# Fitting a helical minibinder to an SDR oxidoreductase

A tyrosine on the target lay where the binder's first and second helices met, with side chains from both resting against it. The target was an SDR family mycofactocin-dependent oxidoreductase from Actinomycetes, and the binder was a 94-residue miniprotein.

Target sequence: MSSLENKVALITGGARGQGRSHAVALARQGVDVVLVDAPAPVASVSYALGTESDLSDTVKLVEEQGRTALAVQGDVRKPADLRRAVTRAVQEFGHVDILLANAGITSYRQLSEMDDQQWQDMIDINLTGVANSIRAVLPHMLDRSYGRIVVTSSQAARRGMPNLAHYCAAKWGLIGLVKTVALEVAPSLGITCNAVLPGGVDTPMMRHDEVYQIFAPELAAPTVEDLEERLRRFNPMPTAWIEPSDISHGVLYLVSDEARYVSGATLDIAAAFNAS

Starting binder: SGIADAFVSYFQKRVDAFLATSSGEEAKKAFLEKLHDNVLELLMGMLLVLSDTGEGGSVSDDEIERALSFLAEMVKATEAGDLDLVMEVLKKYS

The predicted pose of the binder on its target:
């Protein structure tokens, strides 16, 4: 594939997980990154979002690849924060070529029991926040007649899931957003907009002896390999999960020059989870 | 926790509705088979969604562990076809 050397990517939700994997994968290809992450808690989420330490670790990992990472404090719910991040990126690097709109939250509740704040926080971050991120980069990309926009949707954009009405609504809404943006920017010929739809991705949250014992109660000292064996039957392709880097490979393609005619598309990377 | 509480509420409503409207071993067996499928559906959805939280891991280890423990006990109880055990699991995590 053609070189991404000296391109600049703005990534929301880059403190860990898939966003971190994307930042590192791009840096290995010669891309400088701007990492936007929210420091403030979300009212409907009772736990801290990305920590300063997590974001600092991603910066270090990018720097280990010989590239520059600029960490910008910003809340995707606030359009001004995203505009400031683009301004900072242009001041530091001269341009923004790639947007990875990856920030998101989760929560669980049947819709009949879901309060207004839980609904609104989900829509505000997982849907409106993506629109804000795209709106922030588009003037710059249009002025330069170049851009690659990749949005993180989900397999939850393909089917309903109990307790996740707000999450599914947002992730399905991203499909319409991506297709519409792709049509609006099409005359520029240098700008594409696409979504990735991940399945279950490996997370440190599952990698604990207590979790292994939960799934293999008959074993004296179960391992992560025992957990993987128990979970691999839930995907049509026999794996418990996929890796963050498996999603990043798809992102690398979508932001490449070779993907210049891939726009308005959805890319499922999910071990065939929704193929049936 | 928030996750386990949501799952308990989801299944408690189904058990309450069954107990209010049905009786007999055939109805109970069919109910528990459907409930087992619903438990697996929630487990798979949880695994999918937990991997999507890129903004610094928005769910605590304790909350995840409690939710997974609940689902694992529900898998066992529904596989055994044991409605009393299902009700015990719901009470334990209430």
């Amino acid at each position: 594939m053609s070189s991404l050397e000296n391109k600049v990517a703005l990534i929301t939700g880059g403190a860990r997980g898939q966003g971190r994997s994307h930042a590192v994968a791009l840096a290995r290809q010669g891309v400088d990154v701007v990492l936007v992450d929210a420091p403030a808690p979300v009212a409907s989420v009772s736990y801290a979002l990305g920590t300063e330490s997590d974001l600092s670790d991603t910066v270090k990992l990018v720097e280990e690849q010989g590239r520059t990472a600029l960490a910008v404090q910003g809340d995707v719910r606030k359009p001004a924060d995203l505009r400031r991040a683009v301004t900072r990126a242009v001041q530091e690097f001269g341009h923004v070529d790639i947007l990875l709109a990856n920030a998101g939250i989760t929560s669980y509740r049947q819709l009949s029991e879901m309060d207004d704040q839980q609904w609104q926080d989900m829509i505000d971050i997982n849907l409106t926040g993506v629109a804000n991120s795209i709106r922030a980069v588009l003037p710059h990309m249009l002025d330069r007649s170049y851009g690659r926009i990749v949005v993180t949707s989900s397999q939850a954009a393909r089917r309903g899931m109990p307790n996740l009405a707000h999450y599914c609504a947002a992730k399905w809404g991203l499909i319409g957003l991506v297709k519409t943006v792709a049509l609006e920017v099409a005359p520029s010929l240098g700008i594409t907009c696409n979504a990735v739809l991940p399945g279950g991705v490996d997370t440190p949250m599952m990698r604990h002896d207590e979790v292994y014992q939960i799934f293999a109660p008959e074993l004296a000292a179960p391992t992560v390999e025992d957990l993987e064996e128990r979970l691999r039957r839930f995907n049509p392709m026999p794996t418990a999960w996929i890796e963050p880097s498996d999603i990043s490979h798809g992102v690398l393609y979508l932001v490449s020059d070779e993907a210049r005619y891939v726009s308005g598309a959805t890319l499922d990377i999910a071990a065939a989870f929704n193929a049936s | 926790s928030g996750i386990a509480d949501a799952f308990v509420s989801y299944f408690q409503k189904r058990v309450d509705a069954f107990l209010a409207t049905s009786s007999g071993e055939e109805a109970k067996k069919a109910f528990l088979e459907k409930l087992h499928d619903n438990v697996l559906e929630l487990l798979m959805g949880m695994l999918l969604v937990l991997s999507d939280t890129g903004e610094g891991g928005s769910v605590s280890d304790d909350e995840i562990e409690r939710a997974l423990s609940f689902l694992a006990e529900m898998v066992k109880a529904t596989e055994a076809g044991d409605l009393d055990l299902v009700m015990e699991v719901l009470k334990k995590y209430s």

Every structure and outcome here reflects a computed view of the interface, not a laboratory measurement.

That tyrosine was Tyr108. In the starting design, binder helix 1 covered it and reached target Glu113. Helix 2 ran from target Phe215 and Phe234 toward the target's Gly199 loop and Tyr167. After a connecting loop, helix 3 lay along the target from Met205 to Phe215.

## Helices 1 and 2

The first candidate carried F7R, and modeling suggested that the binder lost affinity relative to the start. Binder Phe7 had rested on target Tyr108, whereas the arginine lay against target Asn163. The binder shifted, and helix 1 lost contacts with target Arg109, Gln110 and Glu113. Although helix 2 gained contacts with Tyr108, the pairing of aromatic rings probably held helix 1 in place better.

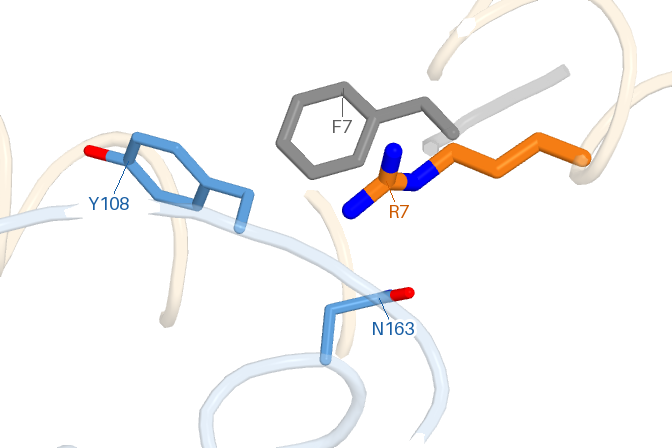
The F7R site is shown with the old side chain in gray, the new one in orange, and target Tyr108 and Asn163 in blue. In every panel, a dashed line is a polar contact in that particular model; the discussion ignores those that don't recur across predictions.

M44Y, in helix 2, was predicted to weaken binding. Like the methionine, the tyrosine touched target Phe234 and Phe273, and it added a hydrogen bond to the backbone of target Gly200. The contacts alone did not explain the decline, though a rigid ring with a polar tip may have suited this oily patch less well.

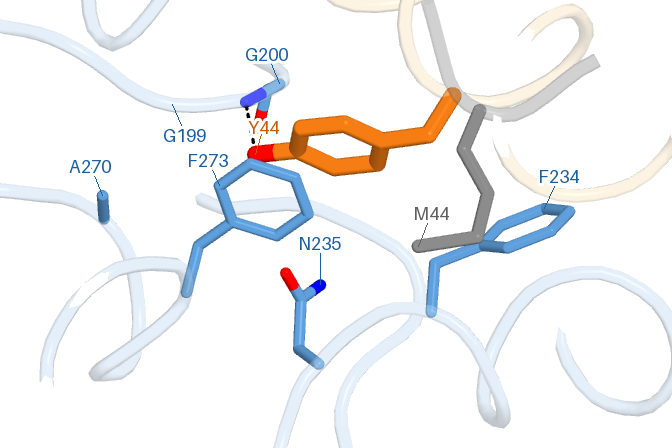
M44Y is shown with target residues including Gly200, Phe234 and Phe273.

Carrying S51F, the binder was impaired in predicted binding relative to the running best. Binder Ser51, late in helix 2, had hydrogen-bonded to the backbone of target Gly199 and Val201, and through its own backbone to target Gln18. Phenylalanine lost these bonds while extending to target Thr203 and Met206. The extra packing apparently could not replace a small polar side chain's fit against the loop.

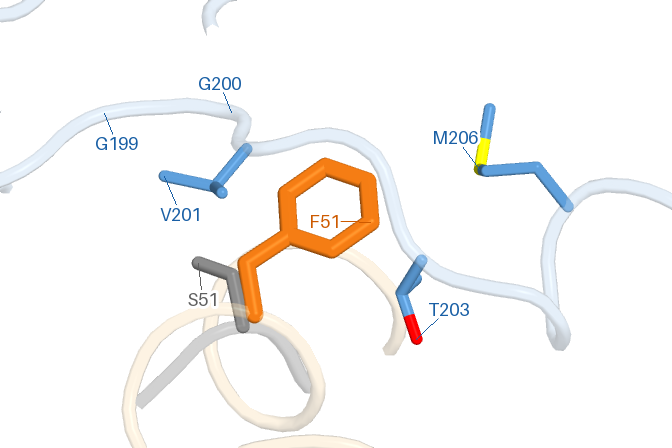
S51F appears beside target Gly199, Gly200, Val201, Thr203 and Met206.

Introducing L48R, also in helix 2, gave essentially no shift in modeled binding. Binder Leu48 had sat among target Gln155, Ala156, Met161 and Gly199. Arginine kept Gln155, reached target Gly200 and Phe273, and hydrogen-bonded to target Asn235 as the binder repositioned. Gains and losses plausibly canceled, and the mutation was not kept.

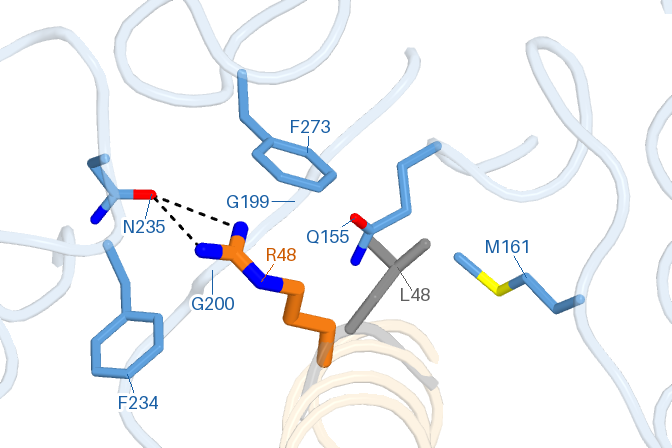
The view of L48R includes target Gln155, Met161, Gly200, Asn235 and Phe273.

Modeling suggested that, upon A6L in helix 1, the binder lost affinity. Alanine had touched both target Tyr108 and Arg109, but leucine touched only Arg109, and the hydrogen bond from binder Ser9 to target Glu113 disappeared. The larger side chain may have kept the helix from sitting close. The starting design remained the running best.

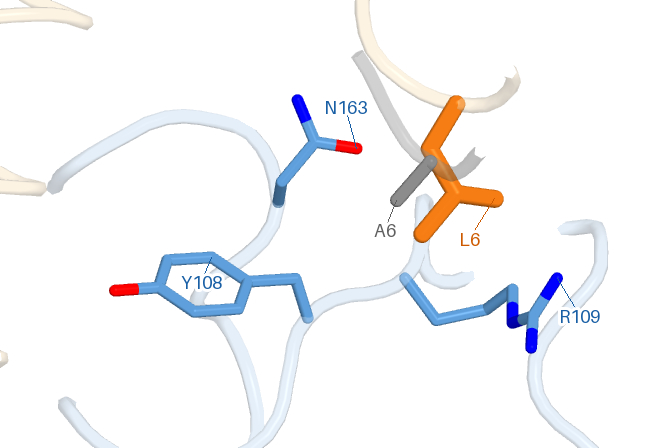
A6L is drawn with target Tyr108, Arg109 and Asn163.

## Helix 3 and its surroundings

V75S was predicted to strengthen binding. Binder Val75, in helix 3, had made no consistent contact, whereas serine touched target Ile214 and hydrogen-bonded to its backbone. Binder Leu40 and Leu43 also settled against Ile214. A small hydroxyl can pair with an exposed backbone group, and here it may have steadied both helices. This candidate became the running best.

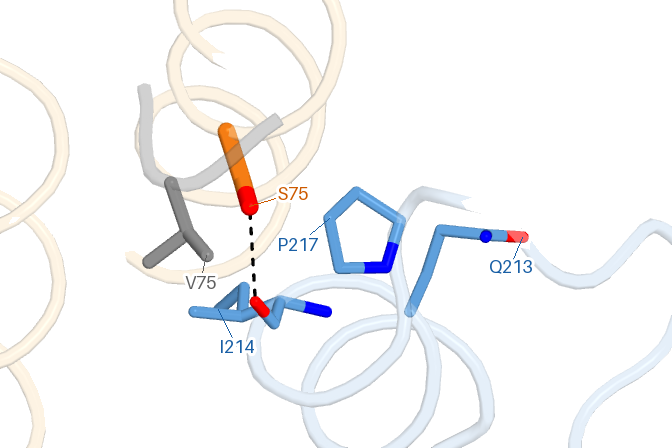
V75S is shown alongside target Gln213, Ile214 and Pro217.

With L71W added, predicted binding was impaired relative to the new running best. Leucine and tryptophan both contacted target Ile214 from helix 3, so the larger ring found no new partner. Binder Ala72 and Lys76 lost their respective contacts with target Glu210 and Gln213, suggesting that the bulk disturbed this helix despite gains along helix 1.

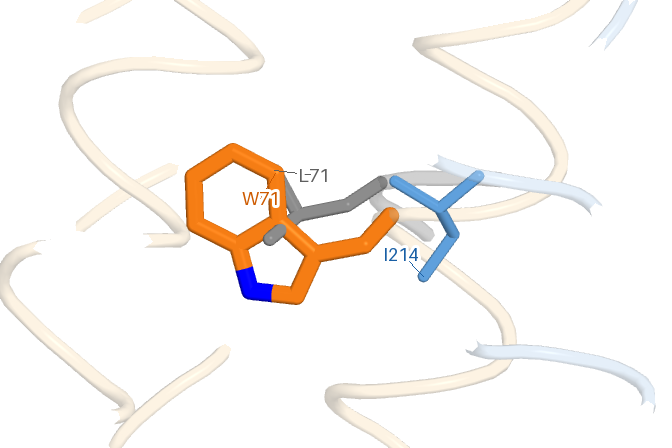
L71W appears next to target Ile214.

Introducing H36D, in helix 2, brought a decline in computed binding. Binder His36 had only grazed target Pro217, and aspartate had no lasting partner. Elsewhere, binder Leu40 traded target Ile214 for Phe234, and binder Lys76 left target Gln213. These indirect changes offered no clear explanation.

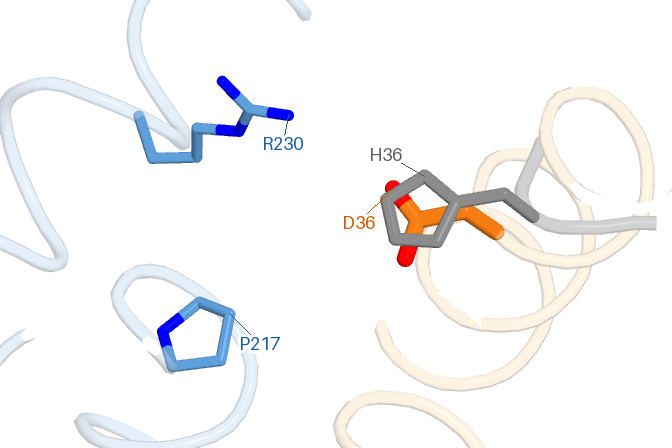
H36D is drawn with target Pro217 and Arg230.

Modeling suggested that, upon K76Y in helix 3, the binder lost a great deal of affinity. Lysine had lain against target Gln213, while tyrosine merely brushed target Pro217. Binder Leu40 lost target Ile214, and binder Asp52 exchanged a hydrogen bond to target Ser154 for a salt bridge with target Lys171. A flexible chain may have suited this polar edge better, although the local change hardly accounted for so large a loss.

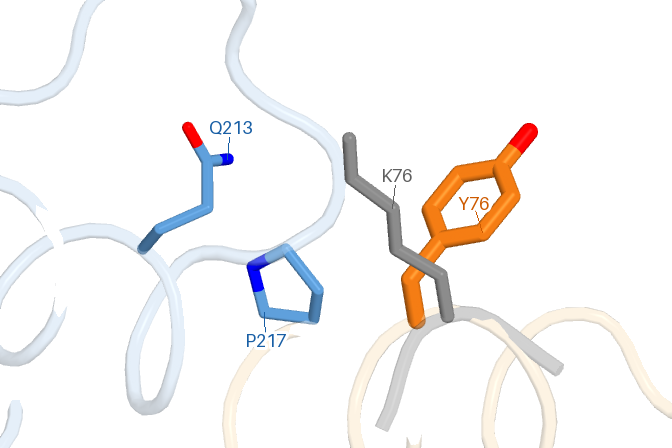
The view of K76Y includes target Gln213 and Pro217.

I64W was predicted to leave binding about the same. Both side chains, early in helix 3, rested on target Met205, whose flexibility may have accommodated either hydrophobic shape. The running best still carried V75S alone.

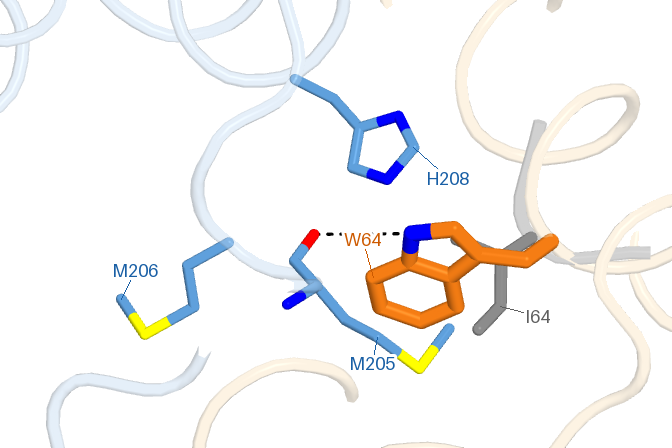
I64W is shown with target Met205, Met206 and His208.

## The end of helix 2 and the connecting loop

Carrying L48Q, the binder was greatly improved in predicted binding over the running best. Glutamine preserved leucine's contacts with target Gln155, Met161 and Gly199 and added hydrogen bonds to the backbone of target Pro198, Gly199 and Gly200. Binder Glu55 also engaged target Thr203 and Met205, although binder Ser51 lost its bond to target Val201.

An amide can both donate and accept hydrogen bonds, which suits an exposed stretch of backbone. Since arginine had brought no gain here earlier, length and geometry probably mattered more than polarity alone. L48Q joined V75S in the running best.

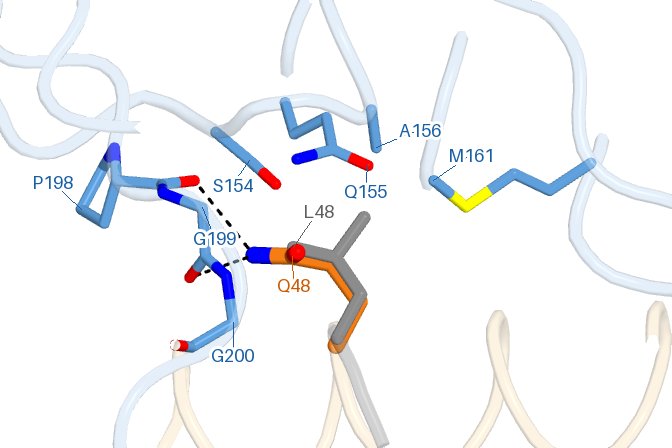
L48Q appears among target residues including Gln155, Met161, Pro198, Gly199 and Gly200.

Introducing S58G into the binder's loop produced no real shift in modeled binding. Serine had touched target Val45 and Ile105 and bonded to the backbone of target Thr106. Glycine instead made a backbone-to-backbone bond with target Ser46, while binder Gly57 took over Thr106. The loop seemed able to compensate, and the mutation was not carried forward.

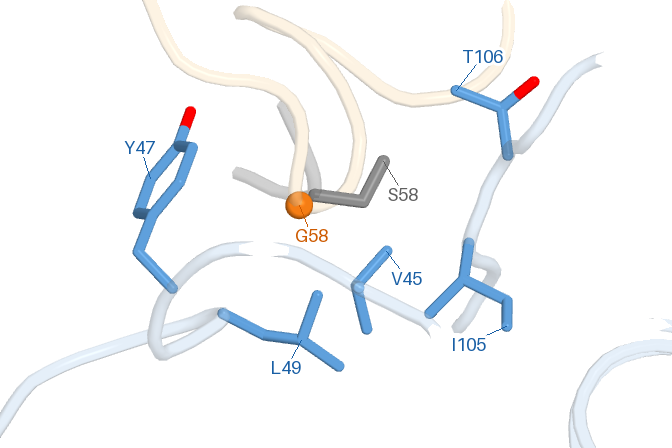
S58G is drawn with target Val45, Tyr47, Leu49, Ile105 and Thr106.

## Around target Phe215 and Pro217

Modeling suggested that, upon L43A in helix 2, the binder gained affinity. Alanine retained leucine's contacts with target Ile214 and Phe215, while binder Leu47 reached Phe215 and binder Leu42 met target Pro162. Trimming the side chain may have let its neighbors approach more closely. This candidate became the running best.

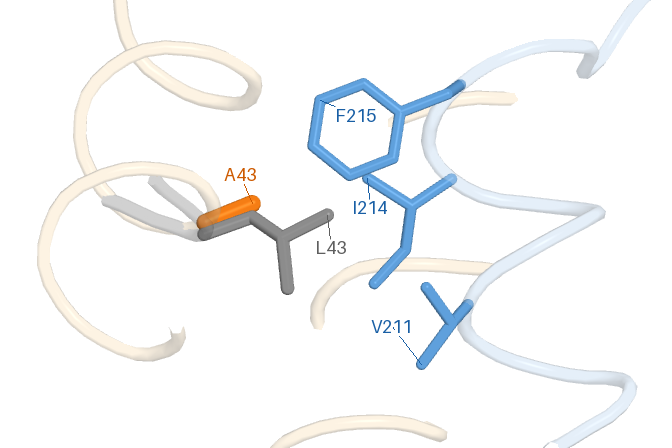
L43A is shown beside target Val211, Ile214 and Phe215.

M44L was predicted to leave binding essentially unchanged. Leucine kept methionine's contacts with target Phe215 and Phe234 but lost target Leu231. Together with the earlier tyrosine result, this suggested a preference for a medium-sized nonpolar side chain. Binder Met44 stayed.

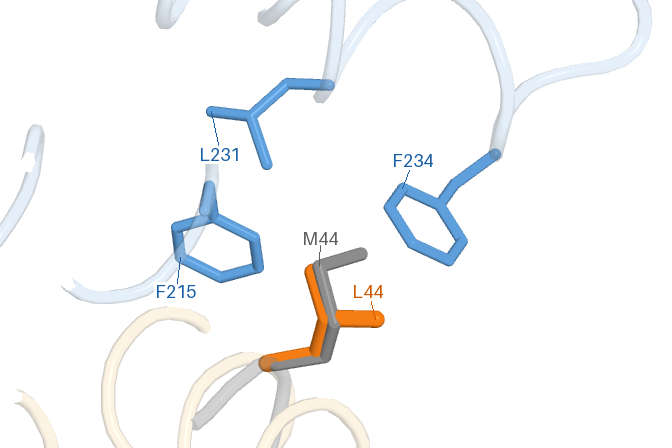
The view of M44L includes target Phe215, Leu231 and Phe234.

Carrying E79R in helix 3, the binder was about level with the running best in predicted binding. Both side chains touched target Pro217, but arginine replaced a like-charge approach to target Glu218 with a salt bridge. The contacts did not explain why this brought no gain, though water can greatly weaken charge interactions at a protein's surface. The mutation was not kept.

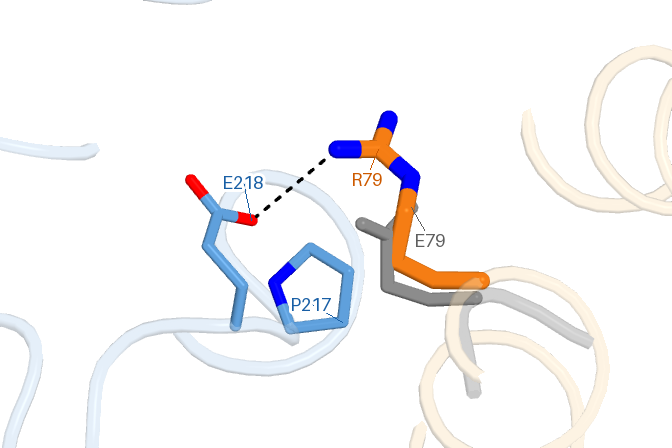
E79R appears with target Pro217 and Glu218.

## The whole interface

The best design overall carried L43A/L48Q/V75S. It was predicted to bind far better than the start, and its interface was modeled with confidence.

Final binder: SGIADAFVSYFQKRVDAFLATSSGEEAKKAFLEKLHDNVLELAMGMLQVLSDTGEGGSVSDDEIERALSFLAEMSKATEAGDLDLVMEVLKKYS

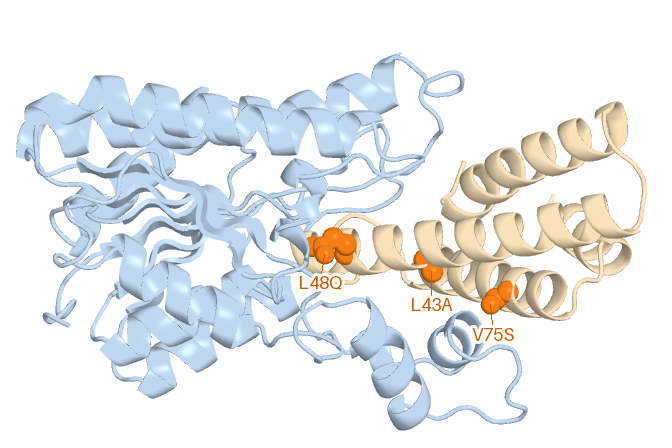
The whole final complex is shown with the target in pale blue, the binder in pale orange, and the side chains changed by L43A/L48Q/V75S as orange spheres.

The predictions favored polar side chains sized to meet the target's backbone: glutamine at binder position 48 against target Pro198 to Gly200, serine at binder position 75 against target Ile214, and serine over phenylalanine at binder position 51. They also favored close nonpolar packing, with binder Ala6 and Phe7 on target Tyr108, binder Ala43 on target Ile214 and Phe215, and methionine or leucine at binder position 44 beside target Phe234.

Binder positions 58, 64 and 79 tolerated the mutations tried without benefiting from them. Elsewhere on the binder, the predictions favored keeping His36 and especially Lys76, and avoiding arginine at position 7, leucine at positions 6 and 43, and large aromatic rings at positions 44, 51, 71 and 76.